The target is a DUF304 domain-containing protein from Candidatus Paceibacterota.

Target sequence: MVKKSNRILFSISSHAFPIDLFPDTLVIEEGRINIITRELFSSQVYSVDIRNIANVLINTTIFFSQLVIISKTFEENEIKISNLRKSEAIFARRIIEGLRTFENKKISTSSYTKKELVLKLQQLSTTEIVL

Starting nanobody sequence: QVQLQESGGGLVQAGGSLRLSCAASGRTSSIKAMGWFRQAPGKEREFVAAIRWSDGSTKYVDSVKGRFTISRDNSKNTVYLEMNSLKPEDTAVYYCGAFDMFGFNLDEEEFYDYWGQGTQVTVSS

Predicted complex (target, then binder):
Amino acid sequence: MVKKSNRILFSISSHAFPIDLFPDTLVIEEGRINIITRELFSSQVYSVDIRNIANVLINTTIFFSQLVIISKTFEENEIKISNLRKSEAIFARRIIEGLRTFENKKISTSSYTKKELVLKLQQLSTTEIVL
Amino acid sequence: QVQLQESGGGLVQAGGSLRLSCAASGRTSSIKAMGWFRQAPGKEREFVAAIRWSDGSTKYVDSVKGRFTISRDNSKNTVYLEMNSLKPEDTAVYYCGAFDMFGFNLDEEEFYDYWGQGTQVTVSS
């Protein structure tokens, strides 16, 4: 049992102005992401292991952003979270891309404090994207 | 080095209002976010409200939404917490915090690098 292996690194919720009845939530853990969608009488949770993320896209309007998580699985290719603050969506994407880099390079996340890990993931994704 | 000084605490009747201030001094150009936490006797410190420097985004704990407002005075590196419709449950020591890395984990205490000494808010029956 590894107590630190799946800490929550960042969480954001959608903004449904002016009525915020059923916000969607993205939760980024060390090894997976959870996307919680809500409706009047139901909710769904999609969980995607970092290993199974093929791409993370951002679609931006004037005020809000949408994250699109593209999965390698056959059943569901795309999971969308709309109405996110632009800066938060960009930050979330960079954290996910950093986690994908750690997974690809087989680097353990458990040796870092949460603060150190978030900082490292953000810096790593910025450097690699520029290339 | 950043120093934080809270002010504006005190005793107020239920339903009343208070305005807390937190002034930052020292190497304030590094600050990326500031926020308020509170601690009632015998309880853990809990998040109240925060504001991010880069885009002005705010976050509130659910129990204070619609009653508390955080704002910022850029010219003085000061944040304010306007507390309206105060309840006895709001009684606590209120701490101002700031952090100098990217300001995205606004409600997570471990991301704050600097803290004030705290100011007491007491809401009577």

No laboratory measurements were used here: the structures and the binding effects are all computational predictions.

### Mutant 1: Phe102Ser and Glu110Val

This mutant made two swaps in CDR3 of the starting nanobody, the first working design: Phe102Ser and Glu110Val. It was a far poorer predicted binder, so the starting nanobody remained the working design. Before the swaps, the binder's Phe102 lay against the target's Gln122, and its Glu110 sat against the target's Lys114. The model could not place the mutant reliably, so its new contacts are unknown. Losing a large aromatic side chain and a negative charge beside a lysine may both have hurt, but the pair can't be separated here.

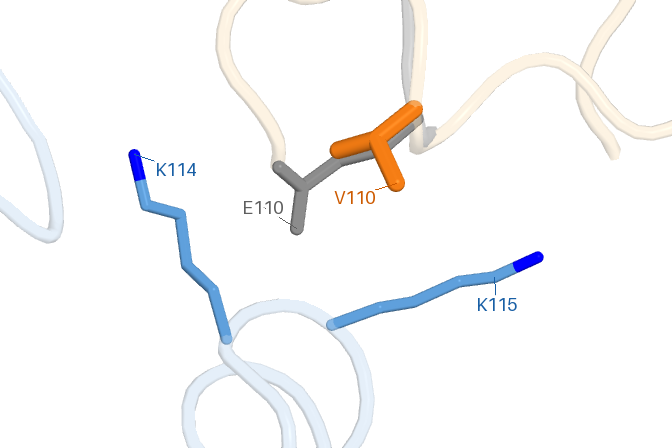
Close-up of Glu110Val laid onto the earlier design's pose, near target residues Lys114 and Lys115; the old side chain is gray, the new one orange and the target blue. Throughout, dashed lines are the polar contacts of just the one model drawn; the description keeps to bonds found in a majority of the models.

### Mutant 2: Phe99Met and Met101Gln

Two more CDR3 positions changed together, Phe99Met and Met101Gln, and the result ranked better than the starting nanobody. It became the new working design. Residue 99 had no steady contact with the target before or after. Met101 had touched the target's Lys115 and Leu119, while Gln101 kept only Leu119. Meanwhile the binder's unchanged Phe102 gained contacts with the target's Val118 and Leu119. That extra hydrophobic contact may explain the gain, though neither swap can be given the credit alone.

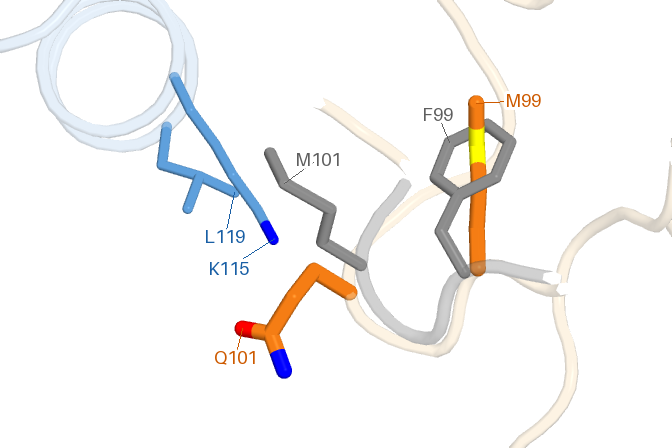
Close-up of Met101Gln and Phe99Met, with target residues Lys115 and Leu119.

### Mutant 3: Glu110Leu

Glu110Leu, a single CDR3 swap, made a far poorer predicted binder than the working design, which therefore stayed in place. Glu110 had been resting against the target's Lys114. With leucine there, the prediction no longer settled on a dependable pose, so there are no new contacts to compare. The likely reason is charge: leucine is of moderate size and hydrophobic, but it can't offer a lysine the negative charge that glutamate does.

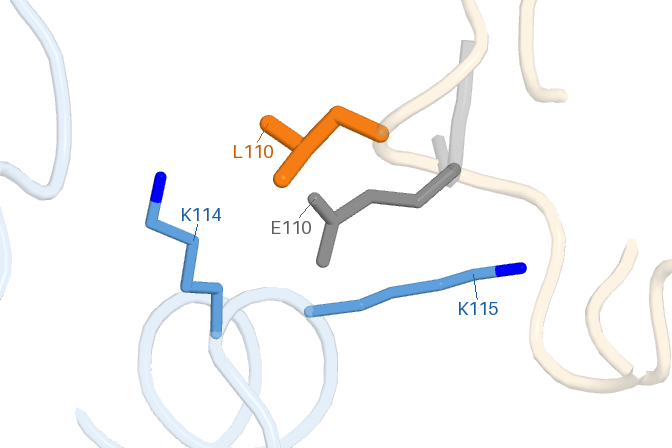
Close-up of Glu110Leu, with target residues Lys114 and Lys115.

### Mutant 4: Phe111Val

Here the only swap was Phe111Val, also in CDR3. It ranked far worse, and the working design did not change. Phe111 had been in contact with three neighbors on one target helix: Lys114, Lys115 and Val118. No reliable placement came out for the valine version. Valine is still hydrophobic but much smaller and not aromatic, so it probably covers less of that surface.

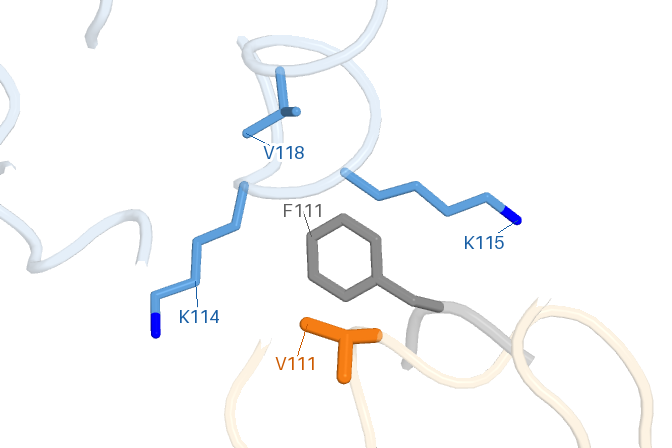
Close-up of Phe111Val, with target residues Lys114, Lys115 and Val118.

### Mutant 5: Glu108Lys

Glu108Lys reversed a charge in CDR3, and the mutant was a far poorer predicted binder. The working design was kept. The binder's Glu108 had formed a salt bridge with the target's Lys114. A lysine at 108 can't form that pair, and two positive side chains would be expected to repel each other. The model gave no trustworthy pose for the mutant, so this reading rests on the contact that was there before.

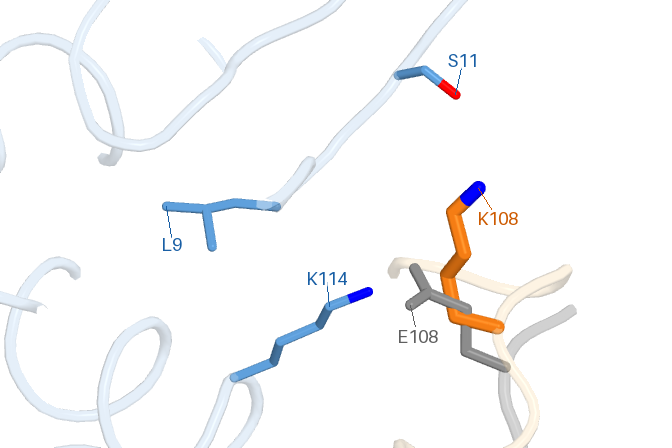
Close-up of Glu108Lys, with target residues Leu9, Ser11 and Lys114.

### Mutant 6: Phe102Leu

Phe102Leu was tested alone and ranked better, so it was carried forward into the working design. In CDR3, Phe102 had been touching the target's Phe91, Val118 and Leu119, a hydrophobic group. Leu102 touched the same three residues. The contacts therefore don't explain the improvement. What they do show is that a smaller, non-aromatic side chain can still reach this patch.

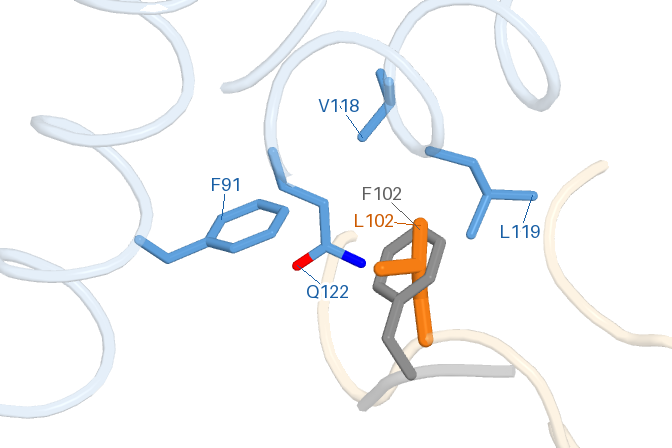
Close-up of Phe102Leu, with target residues Phe91, Val118, Leu119 and Gln122.

### Mutant 7: Ser57Asp and Phe111Ile

This mutant paired a CDR2 swap, Ser57Asp, with a CDR3 swap, Phe111Ile. It ranked far worse than the working design, which stayed unchanged. Ser57 had been lying against the target's Arg85, and Phe111 against Lys114, Lys115 and Val118. The pose was too uncertain to show what replaced those contacts. An aspartate near an arginine could in principle be favorable, so the lost aromatic ring is the likelier problem, in line with Phe111Val. Still, Ser57Asp was not tested alone.

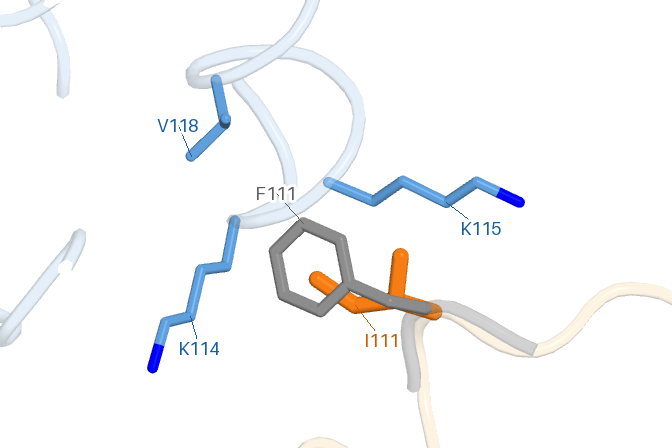
Close-up of Phe111Ile laid onto the earlier design's pose, with target residues Lys114, Lys115 and Val118.

### Mutant 8: Ser57Leu and Phe104Gln

Ser57Leu in CDR2 and Phe104Gln in CDR3 together gave a far poorer predicted binder, and the working design stood. This time the new contacts could be read. Leu57 still touched the target's Arg85, as Ser57 had. Phe104 had touched Phe10, Ser87, Glu88 and Phe91, but Gln104 kept only Phe91. Elsewhere, the binder's Arg52 exchanged its salt bridge with Glu88 for a hydrogen bond to Ser87, and Leu102 lost Phe91 and Val118. Polar glutamine is probably a weak substitute for an aromatic ring between two target phenylalanines, although the swaps were made together.

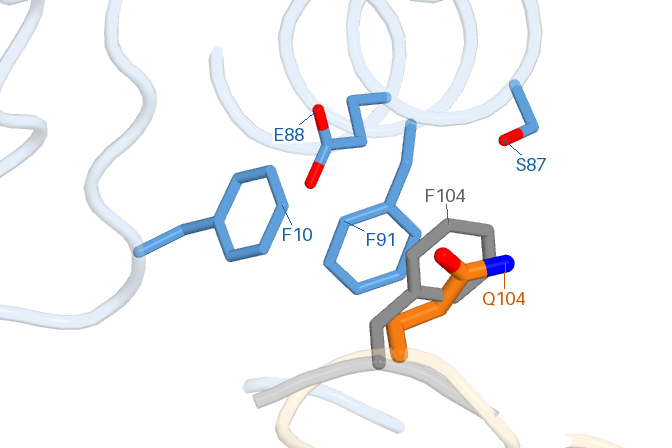
Close-up of Phe104Gln, with target residues Phe10, Ser87, Glu88 and Phe91.

### Mutant 9: Asn105Leu

Asn105Leu, a lone CDR3 swap, ranked far worse, leaving the working design as it was. Asn105 had used its side chain to hydrogen-bond to the backbone of the target's Leu9, and it also touched Phe10. Leu105 kept Phe10 and added Val118, but the hydrogen bond was gone, and the neighboring Phe104 lost its own contact with Phe10. Leucine's side chain can't form hydrogen bonds, and the added hydrophobic contact apparently didn't make up for that.

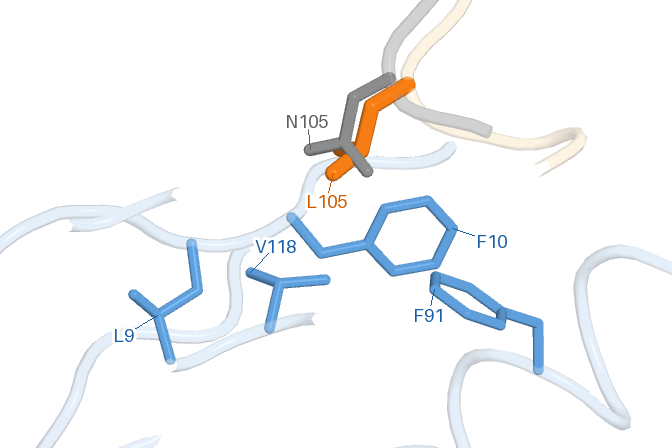
Close-up of Asn105Leu, with target residues Leu9, Phe10, Phe91 and Val118.

### Mutant 10: Leu102Arg and Glu110Tyr

Leu102Arg and Glu110Tyr, both in CDR3, made a far poorer predicted binder together. The working design was retained. Leu102 had been set against the target's Phe91, Val118 and Leu119, while Glu110 by now made only light contact with Lys114 and Lys115. No dependable pose emerged for the mutant. A charged arginine suits a hydrophobic patch poorly, and tyrosine removes a negative charge near two lysines, so either swap could be at fault.

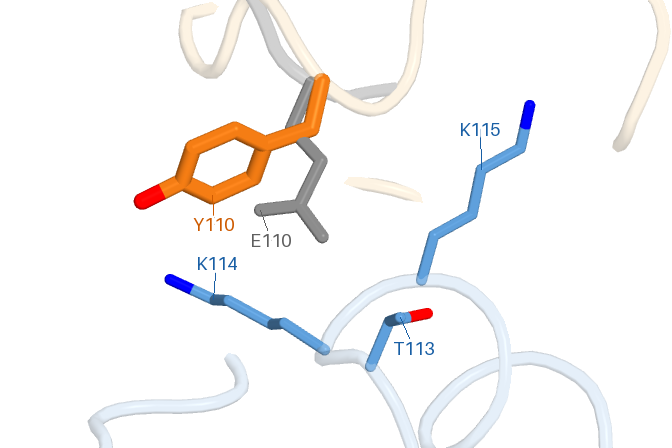
Close-up of Glu110Tyr laid onto the earlier design's pose, with target residues Thr113, Lys114 and Lys115.

### Mutant 11: Phe111Leu and Asp113Tyr

With Phe111Leu and Asp113Tyr introduced together in CDR3, the mutant ranked far worse, and the working design held its place. Phe111 had contacted the target's Lys114, Lys115 and Val118, and Asp113 had formed a salt bridge with Lys115. The modelled position of the mutant was not reliable enough to read. It lost both an aromatic ring and the acid paired with Lys115, and the result can't say which mattered more.

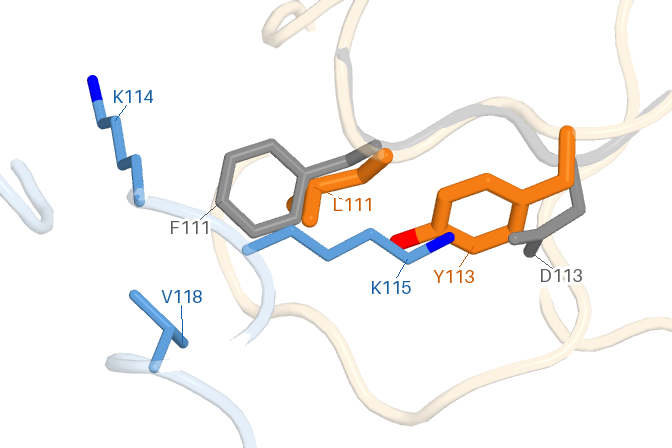
Close-up of Phe111Leu and Asp113Tyr laid onto the earlier design's pose, with target residues Lys114, Lys115 and Val118.

### Mutant 12: Leu102Phe and Glu110Tyr

This mutant put the original phenylalanine back at 102, Leu102Phe, and added Glu110Tyr. It was a far poorer predicted binder, so the working design was not replaced. Leu102 had touched the target's Phe91, Val118 and Leu119, and Glu110 had lightly met Lys114 and Lys115. Again the model offered no firm pose. Since Phe102 had been tolerated in an earlier working design, the loss of negative charge at 110 is a plausible main cause, but Glu110Tyr was not isolated.

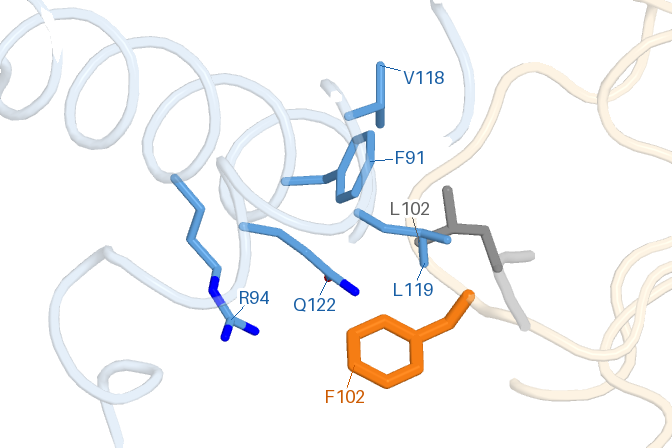
Close-up of Leu102Phe laid onto the earlier design's pose, with target residues Phe91, Arg94, Val118, Leu119 and Gln122.

### Mutant 13: Glu110Asn and Asp113Gln

Glu110Asn and Asp113Gln replaced two CDR3 acids with uncharged polar residues. The mutant ranked far worse, and the working design carried on. Glu110 had been in slight contact with the target's Lys114 and Lys115, and Asp113 had held a salt bridge with Lys115. The new contacts couldn't be determined. Polarity alone was probably not enough beside these lysines, though the two swaps can't be told apart.

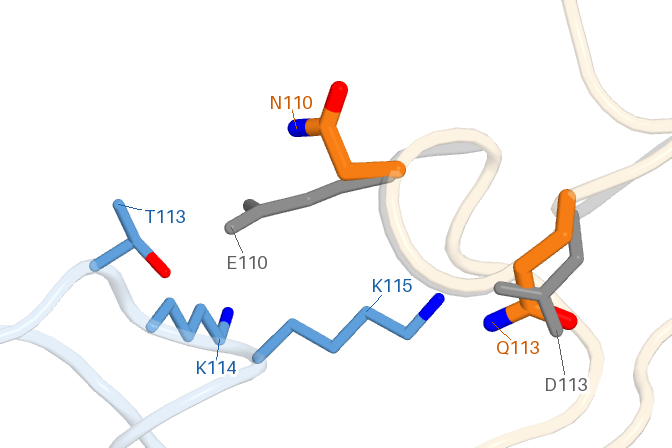
Close-up of Glu110Asn and Asp113Gln laid onto the earlier design's pose, with target residues Thr113, Lys114 and Lys115.

### Mutant 14: Leu102Phe and Asn105Gln

Leu102Phe and Asn105Gln, both in CDR3, also gave a far poorer predicted binder, and the working design was left alone. Yet every listed contact at the two positions survived. Phe102 touched the target's Phe91, Val118 and Leu119, as Leu102 had. Gln105 still hydrogen-bonded to the backbone of Leu9 and touched Phe10, as Asn105 had. The contacts don't explain the drop. Glutamine's longer side chain may fit less well, but that is only a guess.

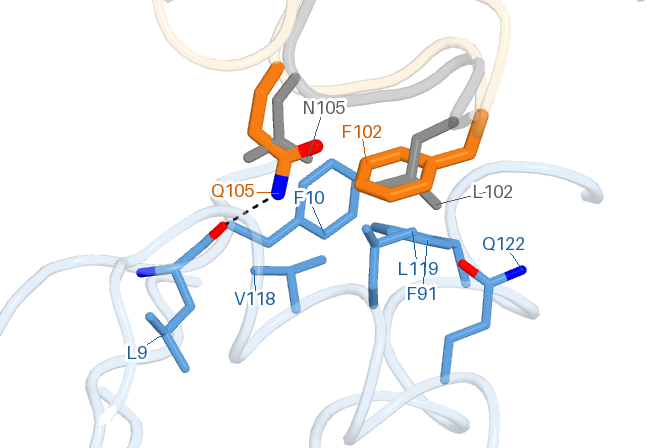
Close-up of Leu102Phe and Asn105Gln, with target residues Leu9, Phe10, Phe91, Val118, Leu119 and Gln122.

### Mutant 15: Asp113Glu

Asp113Glu, a single CDR3 swap that kept the negative charge, ranked far worse than the working design. Asp113 had formed a salt bridge with the target's Lys115. For Glu113 there was no reliable pose, so it is unclear whether that pairing survived. Glutamate is longer than aspartate, which suggests that side-chain length matters here as well as charge.

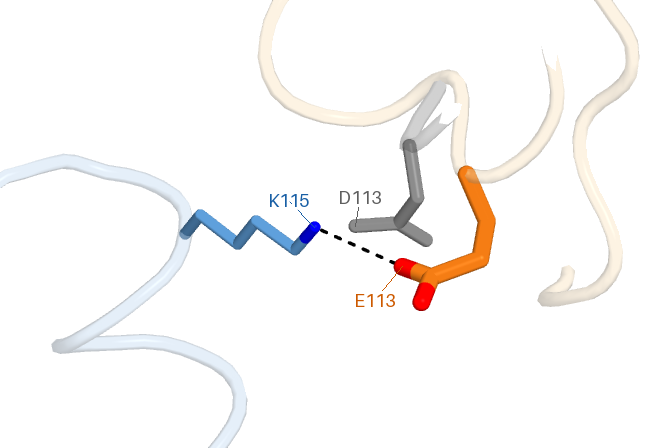
Close-up of Asp113Glu, with target residue Lys115.

### The final design

The best design overall was mutant 6, which carries Phe99Met, Met101Gln and Phe102Leu. It ranked far better than the starting nanobody, and its predicted interface is a confident one.

Final nanobody sequence: QVQLQESGGGLVQAGGSLRLSCAASGRTSSIKAMGWFRQAPGKEREFVAAIRWSDGSTKYVDSVKGRFTISRDNSKNTVYLEMNSLKPEDTAVYYCGAMDQLGFNLDEEEFYDYWGQGTQVTVSS

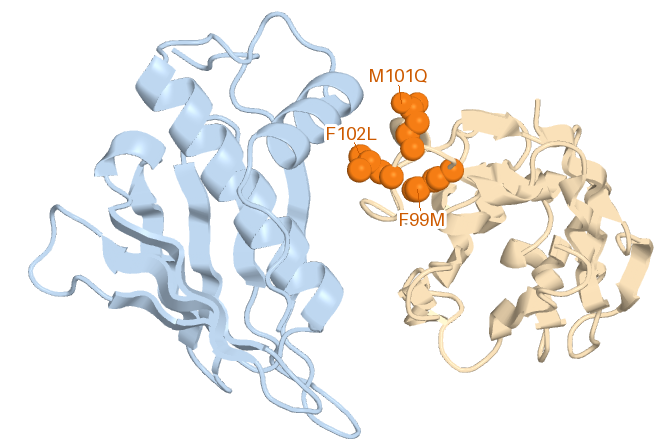
The whole final complex, with the target in pale blue, the binder in pale orange and the side chains that differ from the start as orange spheres.

### What this target wants from a binder

The predictions favor a CDR3 that combines hydrophobic contacts with well-placed acids. At 102, leucine ranked above phenylalanine against Phe91, Val118 and Leu119; serine and arginine appeared only in poor pairs. At 111, keep phenylalanine: valine failed alone, and isoleucine and leucine failed in pairs. Phenylalanine also looks right at 104, though glutamine was tried only alongside another swap.

Facing Lys114 and Lys115, keep the acids. Reversing the charge at 108 or putting leucine at 110 was costly even alone, and every other uncharged residue at 110 came in a poor pair. At 113, aspartate was favored even over glutamate. Asparagine at 105 should stay, since leucine lost its hydrogen bond to Leu9; the case against glutamine is less certain.

In CDR2, Arg52 pairs with the target's Glu88 and Asp55 hydrogen-bonds to Ser87. Neither was varied, so keeping them is sensible but untested. Ser57 changed only in pairs, so its role remains open, as does the split of credit between Phe99Met and Met101Gln.